Q: A glutamate on a loop between helices, touched by both CDR2 and CDR3 of a nanobody, marks this site on a Dabb family protein from Clostridium.

The target is: MIRHIVSWNYREDLSKEENYKNARKVKEDLEGLKDKIEGIKFIEVIIDPIKSCTADVILISEFETMKELDYYQVHDEHVKVGKFIRANLTNRQCIDYEF

The starting nanobody is: AVQLQASGGGFVQPGGSLRLSCAASGFTKGYNIMGWFRQAPGKEREFVSAIHLVLDKTYYADSVKGRFTISRDNSKNTVYLQMNSLRAEDTATYYCARGSVAIRTFRRGTSPYIVWGQGTQVTVSS

Predicted starting complex, target first:
Amino acid sequence: MIRHIVSWNYREDLSKEENYKNARKVKEDLEGLKDKIEGIKFIEVIIDPIKSCTADVILISEFETMKELDYYQVHDEHVKVGKFIRANLTNRQCIDYEF
Amino acid sequence: AVQLQASGGGFVQPGGSLRLSCAASGFTKGYNIMGWFRQAPGKEREFVSAIHLVLDKTYYADSVKGRFTISRDNSKNTVYLQMNSLRAEDTATYYCARGSVAIRTFRRGTSPYIVWGQGTQVTVSS
């Protein structure tokens, strides 16, 4: 199994309300990929992390193998969501590990 | 124009076998699930089997597991459904389908991202 965790921060040049609206869209769009992209075993986006968290938006996802993760990453539906994310969030960090 | 051409239906005795074929043309990137549904008279269309052409994963309805086998050619444009140990309840019109969705969406059969072929009749009777 592969766990794919990605975190982002809000843009400093957007209001809290605009950033939260963007975060809600990211959650909806990424979690919706489970209906569009084969191989996603688990997907959840956290947009209300607890106060000790330094990230503002967190993707938690799981895939059976690297083949499914690779398919997900290059899939046109994921690429489309990624375009919105790159325009509206910053400071991407990625934690990938096998378990 | 996208097209699916199903063939191989026919009349067979219980316990017999048939092989269905579906040839696809004109499909673009992302249409990676291809498979079969069936509809008996007076019943809802139901999922039978599918194959993911990139991930090489196969899926079966519980009612056909162990009796039906889905496979594909090297070009990934034709899929086959080998139907063994046929029963009267397998009598239906069989539809080939192809989709740009995950299996959980494909098997529901209601997405606009699923393209349907014409049906081929399978009749199992003594």

How do they meet?

A: Every structure and effect here is a prediction, with no binding measurement behind it. With each chain numbered sequentially, that glutamate is target E38. CDR2 also reaches target K67, E68 and Y71, while CDR3 lies along target K34 and D35.

Q: What does the first step, I103Y in the binder's CDR3, do?

A: Predicted affinity falls sharply. I103 rests against target E38 and hydrogen-bonds to it through its backbone; with tyrosine, no reliable pose emerges. The ring may be hard to accommodate in this setting. The parent sequence, meaning the best design so far, stays unchanged.

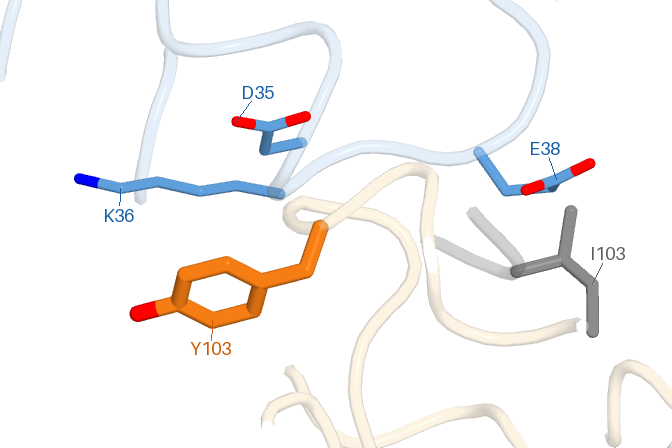
I103Y overlaid on the parent pose near target D35, K36 and E38, with the old side chain gray, the new orange and target residues blue. Here and below, any dashes link polar atoms that lie close in one sampled model; the description keeps to bonds found in a majority of the models.

Q: What about V101W, in the same loop?

A: It is predicted to be strongly deleterious. V101 only grazes target D35 and K36, and the tryptophan variant cannot be placed with confidence, so the contacts offer little explanation.

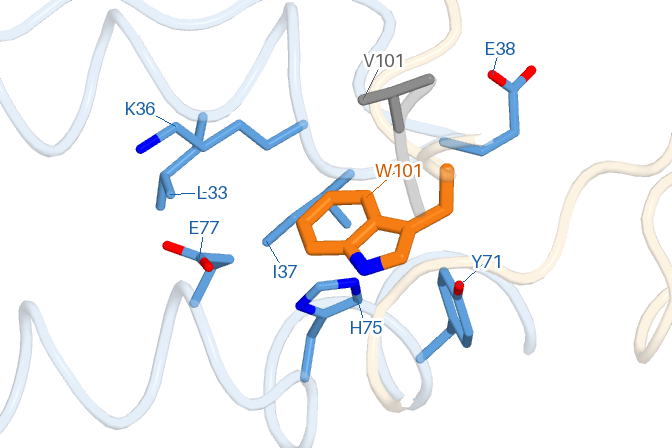
V101W overlaid on the parent pose, with target K36, E38, Y71 and E77.

Q: And V101W together with K57Y and Y113K?

A: Predicted affinity rises, and this becomes the parent sequence. In CDR2, K57 forms salt bridges with target E64 and E68 but sits near the positive target K41. Y57 instead lies against target E38 and E68, hydrogen-bonding to the latter. W101 leans on target K36, and position 113 makes no lasting contact either way. Binder A102 shifts its packing from target D35 to K36 and E38, and binder R108 loses its bridge to D35. Y57 is a plausible contributor, but this step does not isolate it.

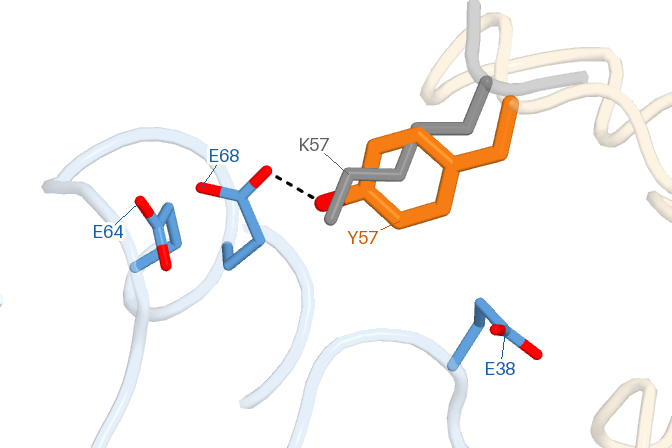
K57Y with target E38, E64 and E68.

Q: How does L55Y in CDR2 fare?

A: Predicted affinity drops steeply. L55 nestles among target E38, K67 and Y71, whereas tyrosine leaves the complex without a dependable pose. That space may suit a compact hydrophobic group better than a long ring.

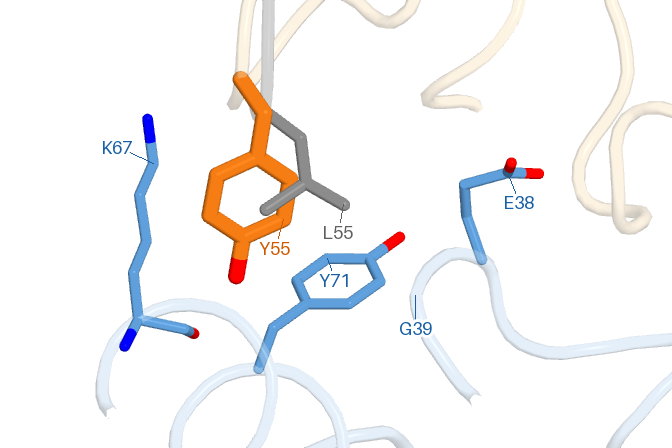
L55Y overlaid on the parent pose, with target E38, K67 and Y71.

Q: What happens with Y57I?

A: The swap is predicted to be deleterious. Isoleucine merely brushes target E68, giving up the hydrogen bond there and the packing on target E38, which binder A102 also stops leaning on. Tyrosine's reach and hydroxyl probably both help, and it stays.

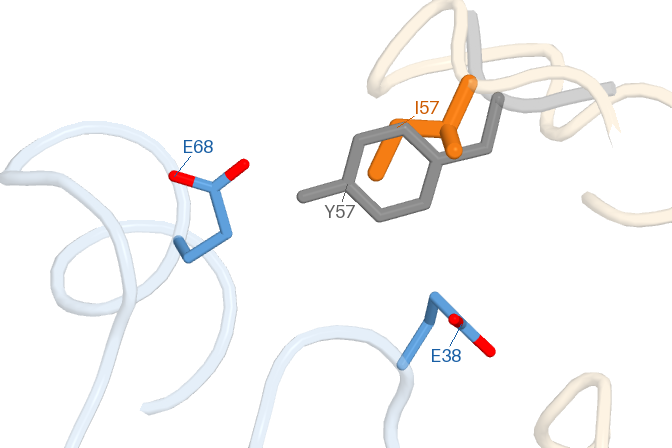
Y57I with target E38 and E68.

Q: Suppose N32L in CDR1 comes with I103M and R104L?

A: Predicted affinity falls a long way, and no trustworthy pose remains. In the parent sequence, N32 hydrogen-bonds to target Y71, I103 touches target E38, and R104 forms a salt bridge with target D35. Leucines cannot supply those polar side-chain bonds, though the blame cannot be assigned to one swap.

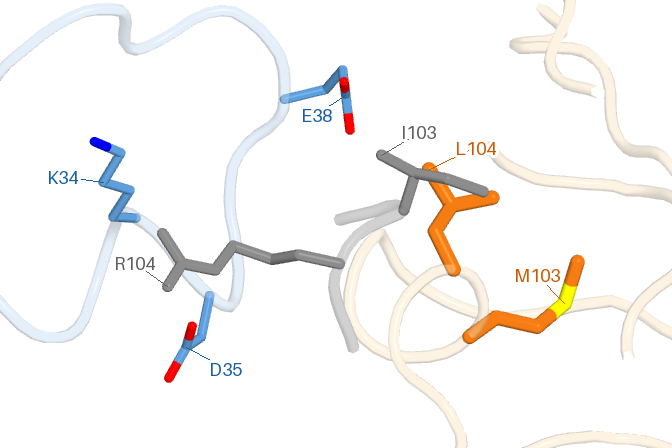
R104L and I103M overlaid on the parent pose, with target K34, D35 and E38.

Q: What does I103Y do in the current parent sequence?

A: Here it is predicted to be beneficial, and it is kept. Y103 retains the backbone hydrogen bond to target E38 but no longer packs there, while binder Y59 now does. Since the same swap is heavily penalized in the starting design, its effect appears to depend on the swaps adopted in between.

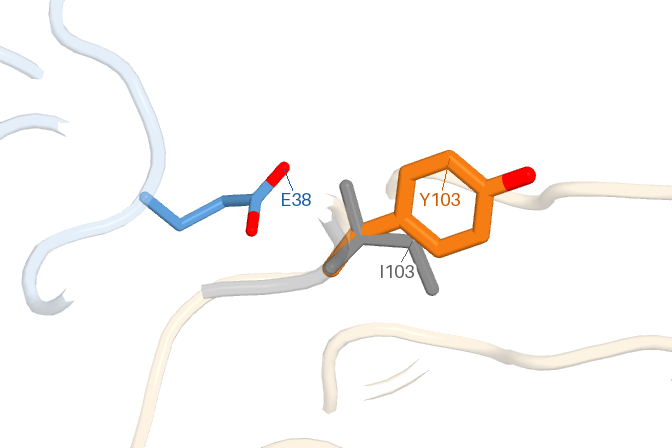
I103Y with target E38.

Q: How about H52R, A102H and T105Y together?

A: The trio is predicted to be highly deleterious, with no convincing pose. H52 lies against target E38 and Y71 and hydrogen-bonds to Y71. A102 pairs its backbone with those of target D35 and K36, and T105 hydrogen-bonds to the D35 backbone. Larger residues could crowd any of these close approaches.

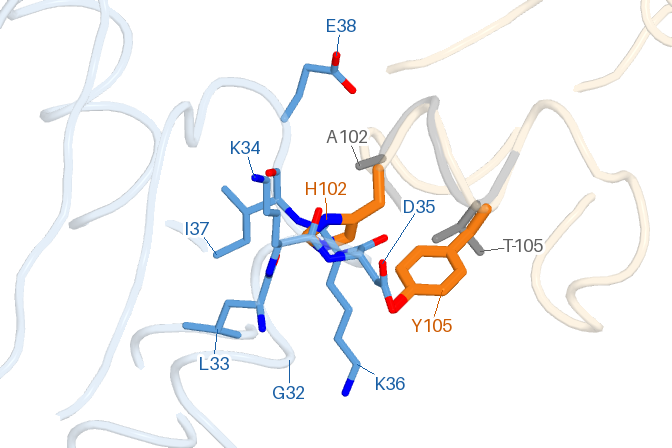
A102H and T105Y overlaid on the parent pose, with target G32 through E38.

Q: And L55N with Y57N?

A: Predicted affinity falls heavily. Between them, L55 and Y57 cover target E38, K67, E68 and Y71; with two asparagines, the binder's placement becomes uncertain. Short polar groups probably make poor partners for the target's ring and the carbon stems of its charged residues.

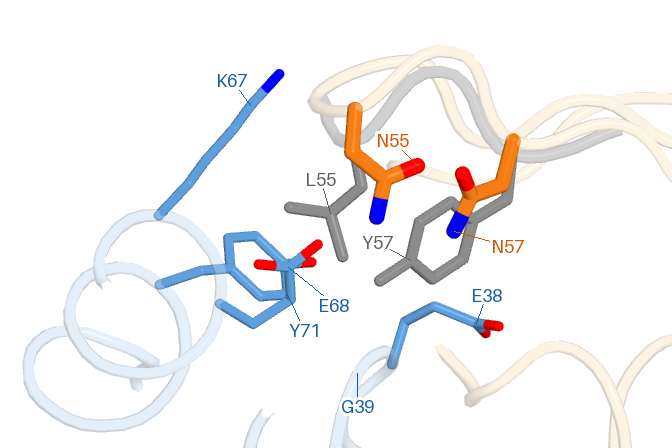
L55N and Y57N overlaid on the parent pose, with target E38, K67, E68 and Y71.

Q: What comes of T58I in CDR2 plus W101D?

A: Predicted affinity rises, and both swaps enter the parent sequence. Position 58 has no persistent target contact before or after. D101 only skims target D35 and K36, giving up tryptophan's packing on K36, while binder A102 regains packing on D35. A negative charge near that lysine may help, but the contacts do not settle which swap matters.

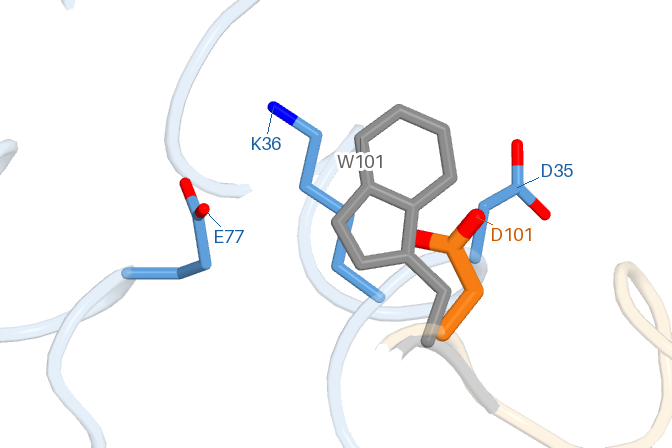
W101D with target D35, K36 and E77.

Q: What about S100D and Y103F in CDR3?

A: This step is predicted to be deleterious. Position 100 still grazes target K36, and F103 keeps the backbone bond to target E38. Binder K29 gains a salt bridge with target D76, but binder Y59 loses its packing on E38. Either the added charge or the missing hydroxyl could be responsible.

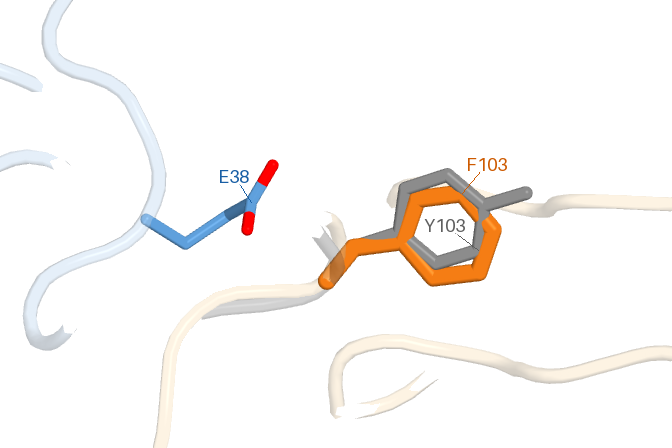
Y103F with target E38.

Q: And S100E with A102I?

A: Predicted affinity falls markedly. E100 loses serine's faint touch on target K36. I102 packs along target D35 through E38 but lacks alanine's backbone pairing, a likely cost. Binder Y59 also stops packing on target E38, and binder R104 on target K34. New links from binder K29 to target D76 and binder L55 to target K67 apparently do not compensate.

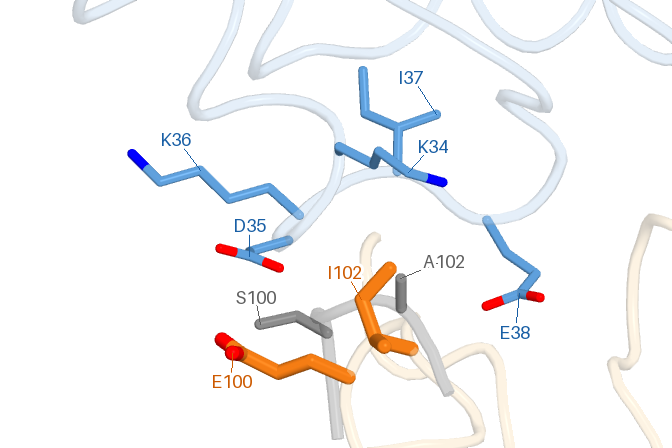
A102I and S100E with target K34 through E38.

Q: What does A102S do alone?

A: It is predicted to be strongly deleterious. Serine hydrogen-bonds to the backbone of target D35 and touches target K36, but loses alanine's backbone pairing with both, plus its packing on target D35 and I37. Binder Y59 and R104 shed the same packing as in the previous step. Even an added hydroxyl seems to disturb the fit.

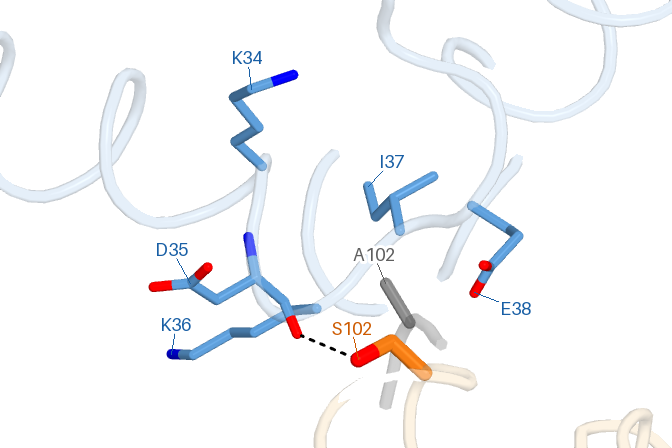
A102S with target K34 through E38.

Q: How do Y57A and Y103W fare?

A: Predicted affinity drops greatly. W103 preserves the backbone bond to target E38, but A57 has none of tyrosine's hold on target E38 and E68. That loss is a likely cause, given Y57I, although the tryptophan may contribute.

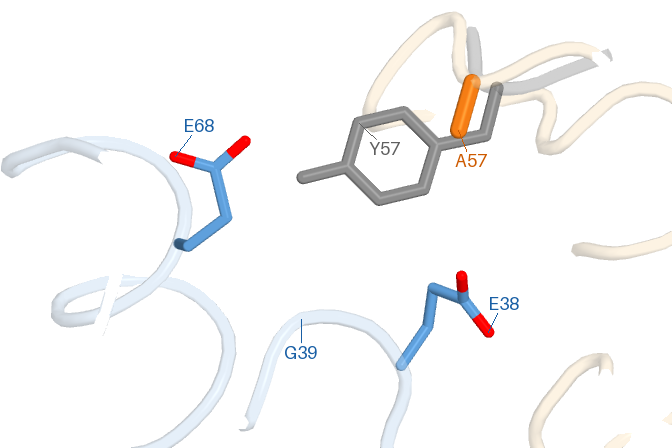
Y57A with target E38, G39 and E68.

Q: What if A102S is paired with T105G?

A: The pair is predicted to be very deleterious. Serine again forfeits the backbone pairing, and glycine removes threonine's hydrogen bond to the target D35 backbone. A102S is costly alone, so glycine's share is unclear.

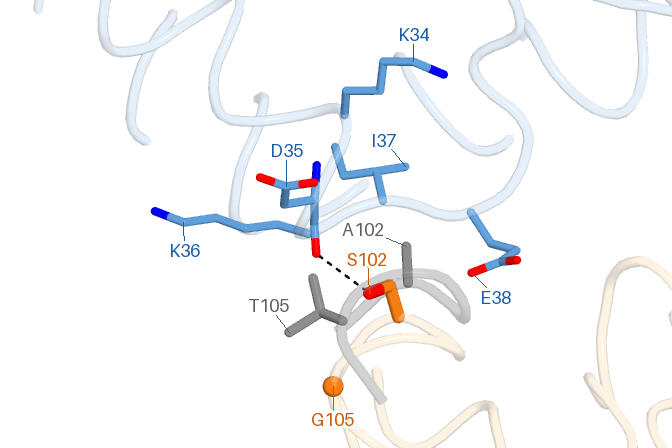
A102S and T105G with target K34 through E38.

Q: And A102R?

A: Predicted affinity falls steeply. Arginine hydrogen-bonds to the backbone of target K34 and D35 and still packs on target D35, K36 and I37. Yet the backbone pairing disappears, as does the packing of binder Y59 on target E38 and binder R104 on K34. The new bonds seem a poor substitute.

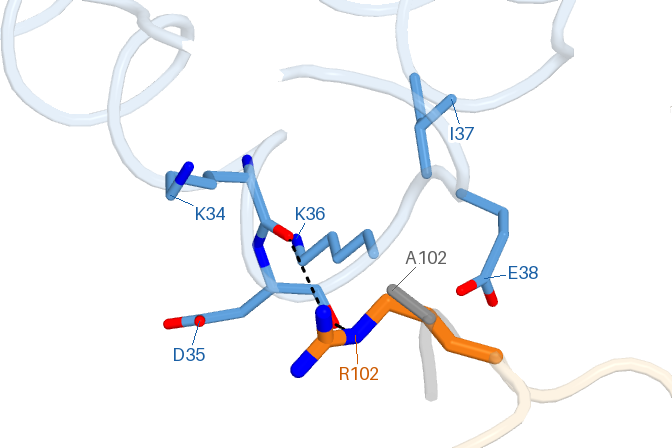
A102R with target K34 through E38.

Q: Which design comes out best overall?

A: The one carrying K57Y, T58I, V101D, I103Y and Y113K. Its predicted affinity is far above the start's, and its interface, which includes a salt bridge from binder D56 to target K67, is modelled with confidence.

Its sequence is: AVQLQASGGGFVQPGGSLRLSCAASGFTKGYNIMGWFRQAPGKEREFVSAIHLVLDYIYYADSVKGRFTISRDNSKNTVYLQMNSLRAEDTATYYCARGSDAYRTFRRGTSPKIVWGQGTQVTVSS

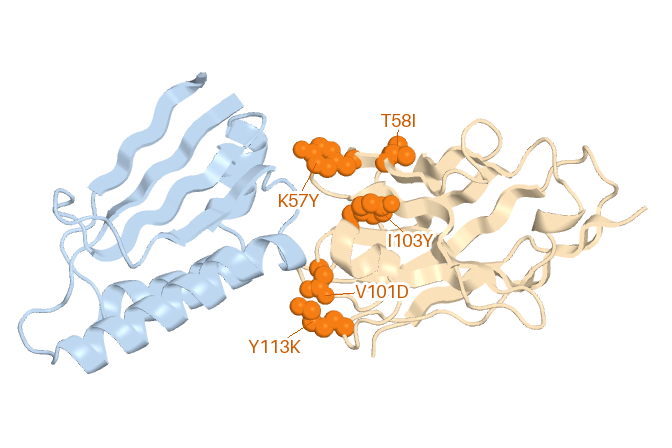
The whole final complex, with the target pale blue, the binder pale orange and side chains that differ from the start as orange spheres.

Q: So what does this target want from a binder?

A: In CDR3, the predictions favor alanine at 102, apparently small enough to let the backbone pair with target D35 and K36. Beside it, R104 and T105 provide polar bonds to D35, and tyrosine suits 103 in some backgrounds. In CDR2, they favor leucine at 55 and tyrosine at 57, covering target E38 and E68. Binder Y59 also holds E38, while N32 and H52 hydrogen-bond to target Y71, though none of these three is swapped alone. The predictions argue against enlarging 102, putting tyrosine at 55, shortening Y57, or replacing several polar contacts at once.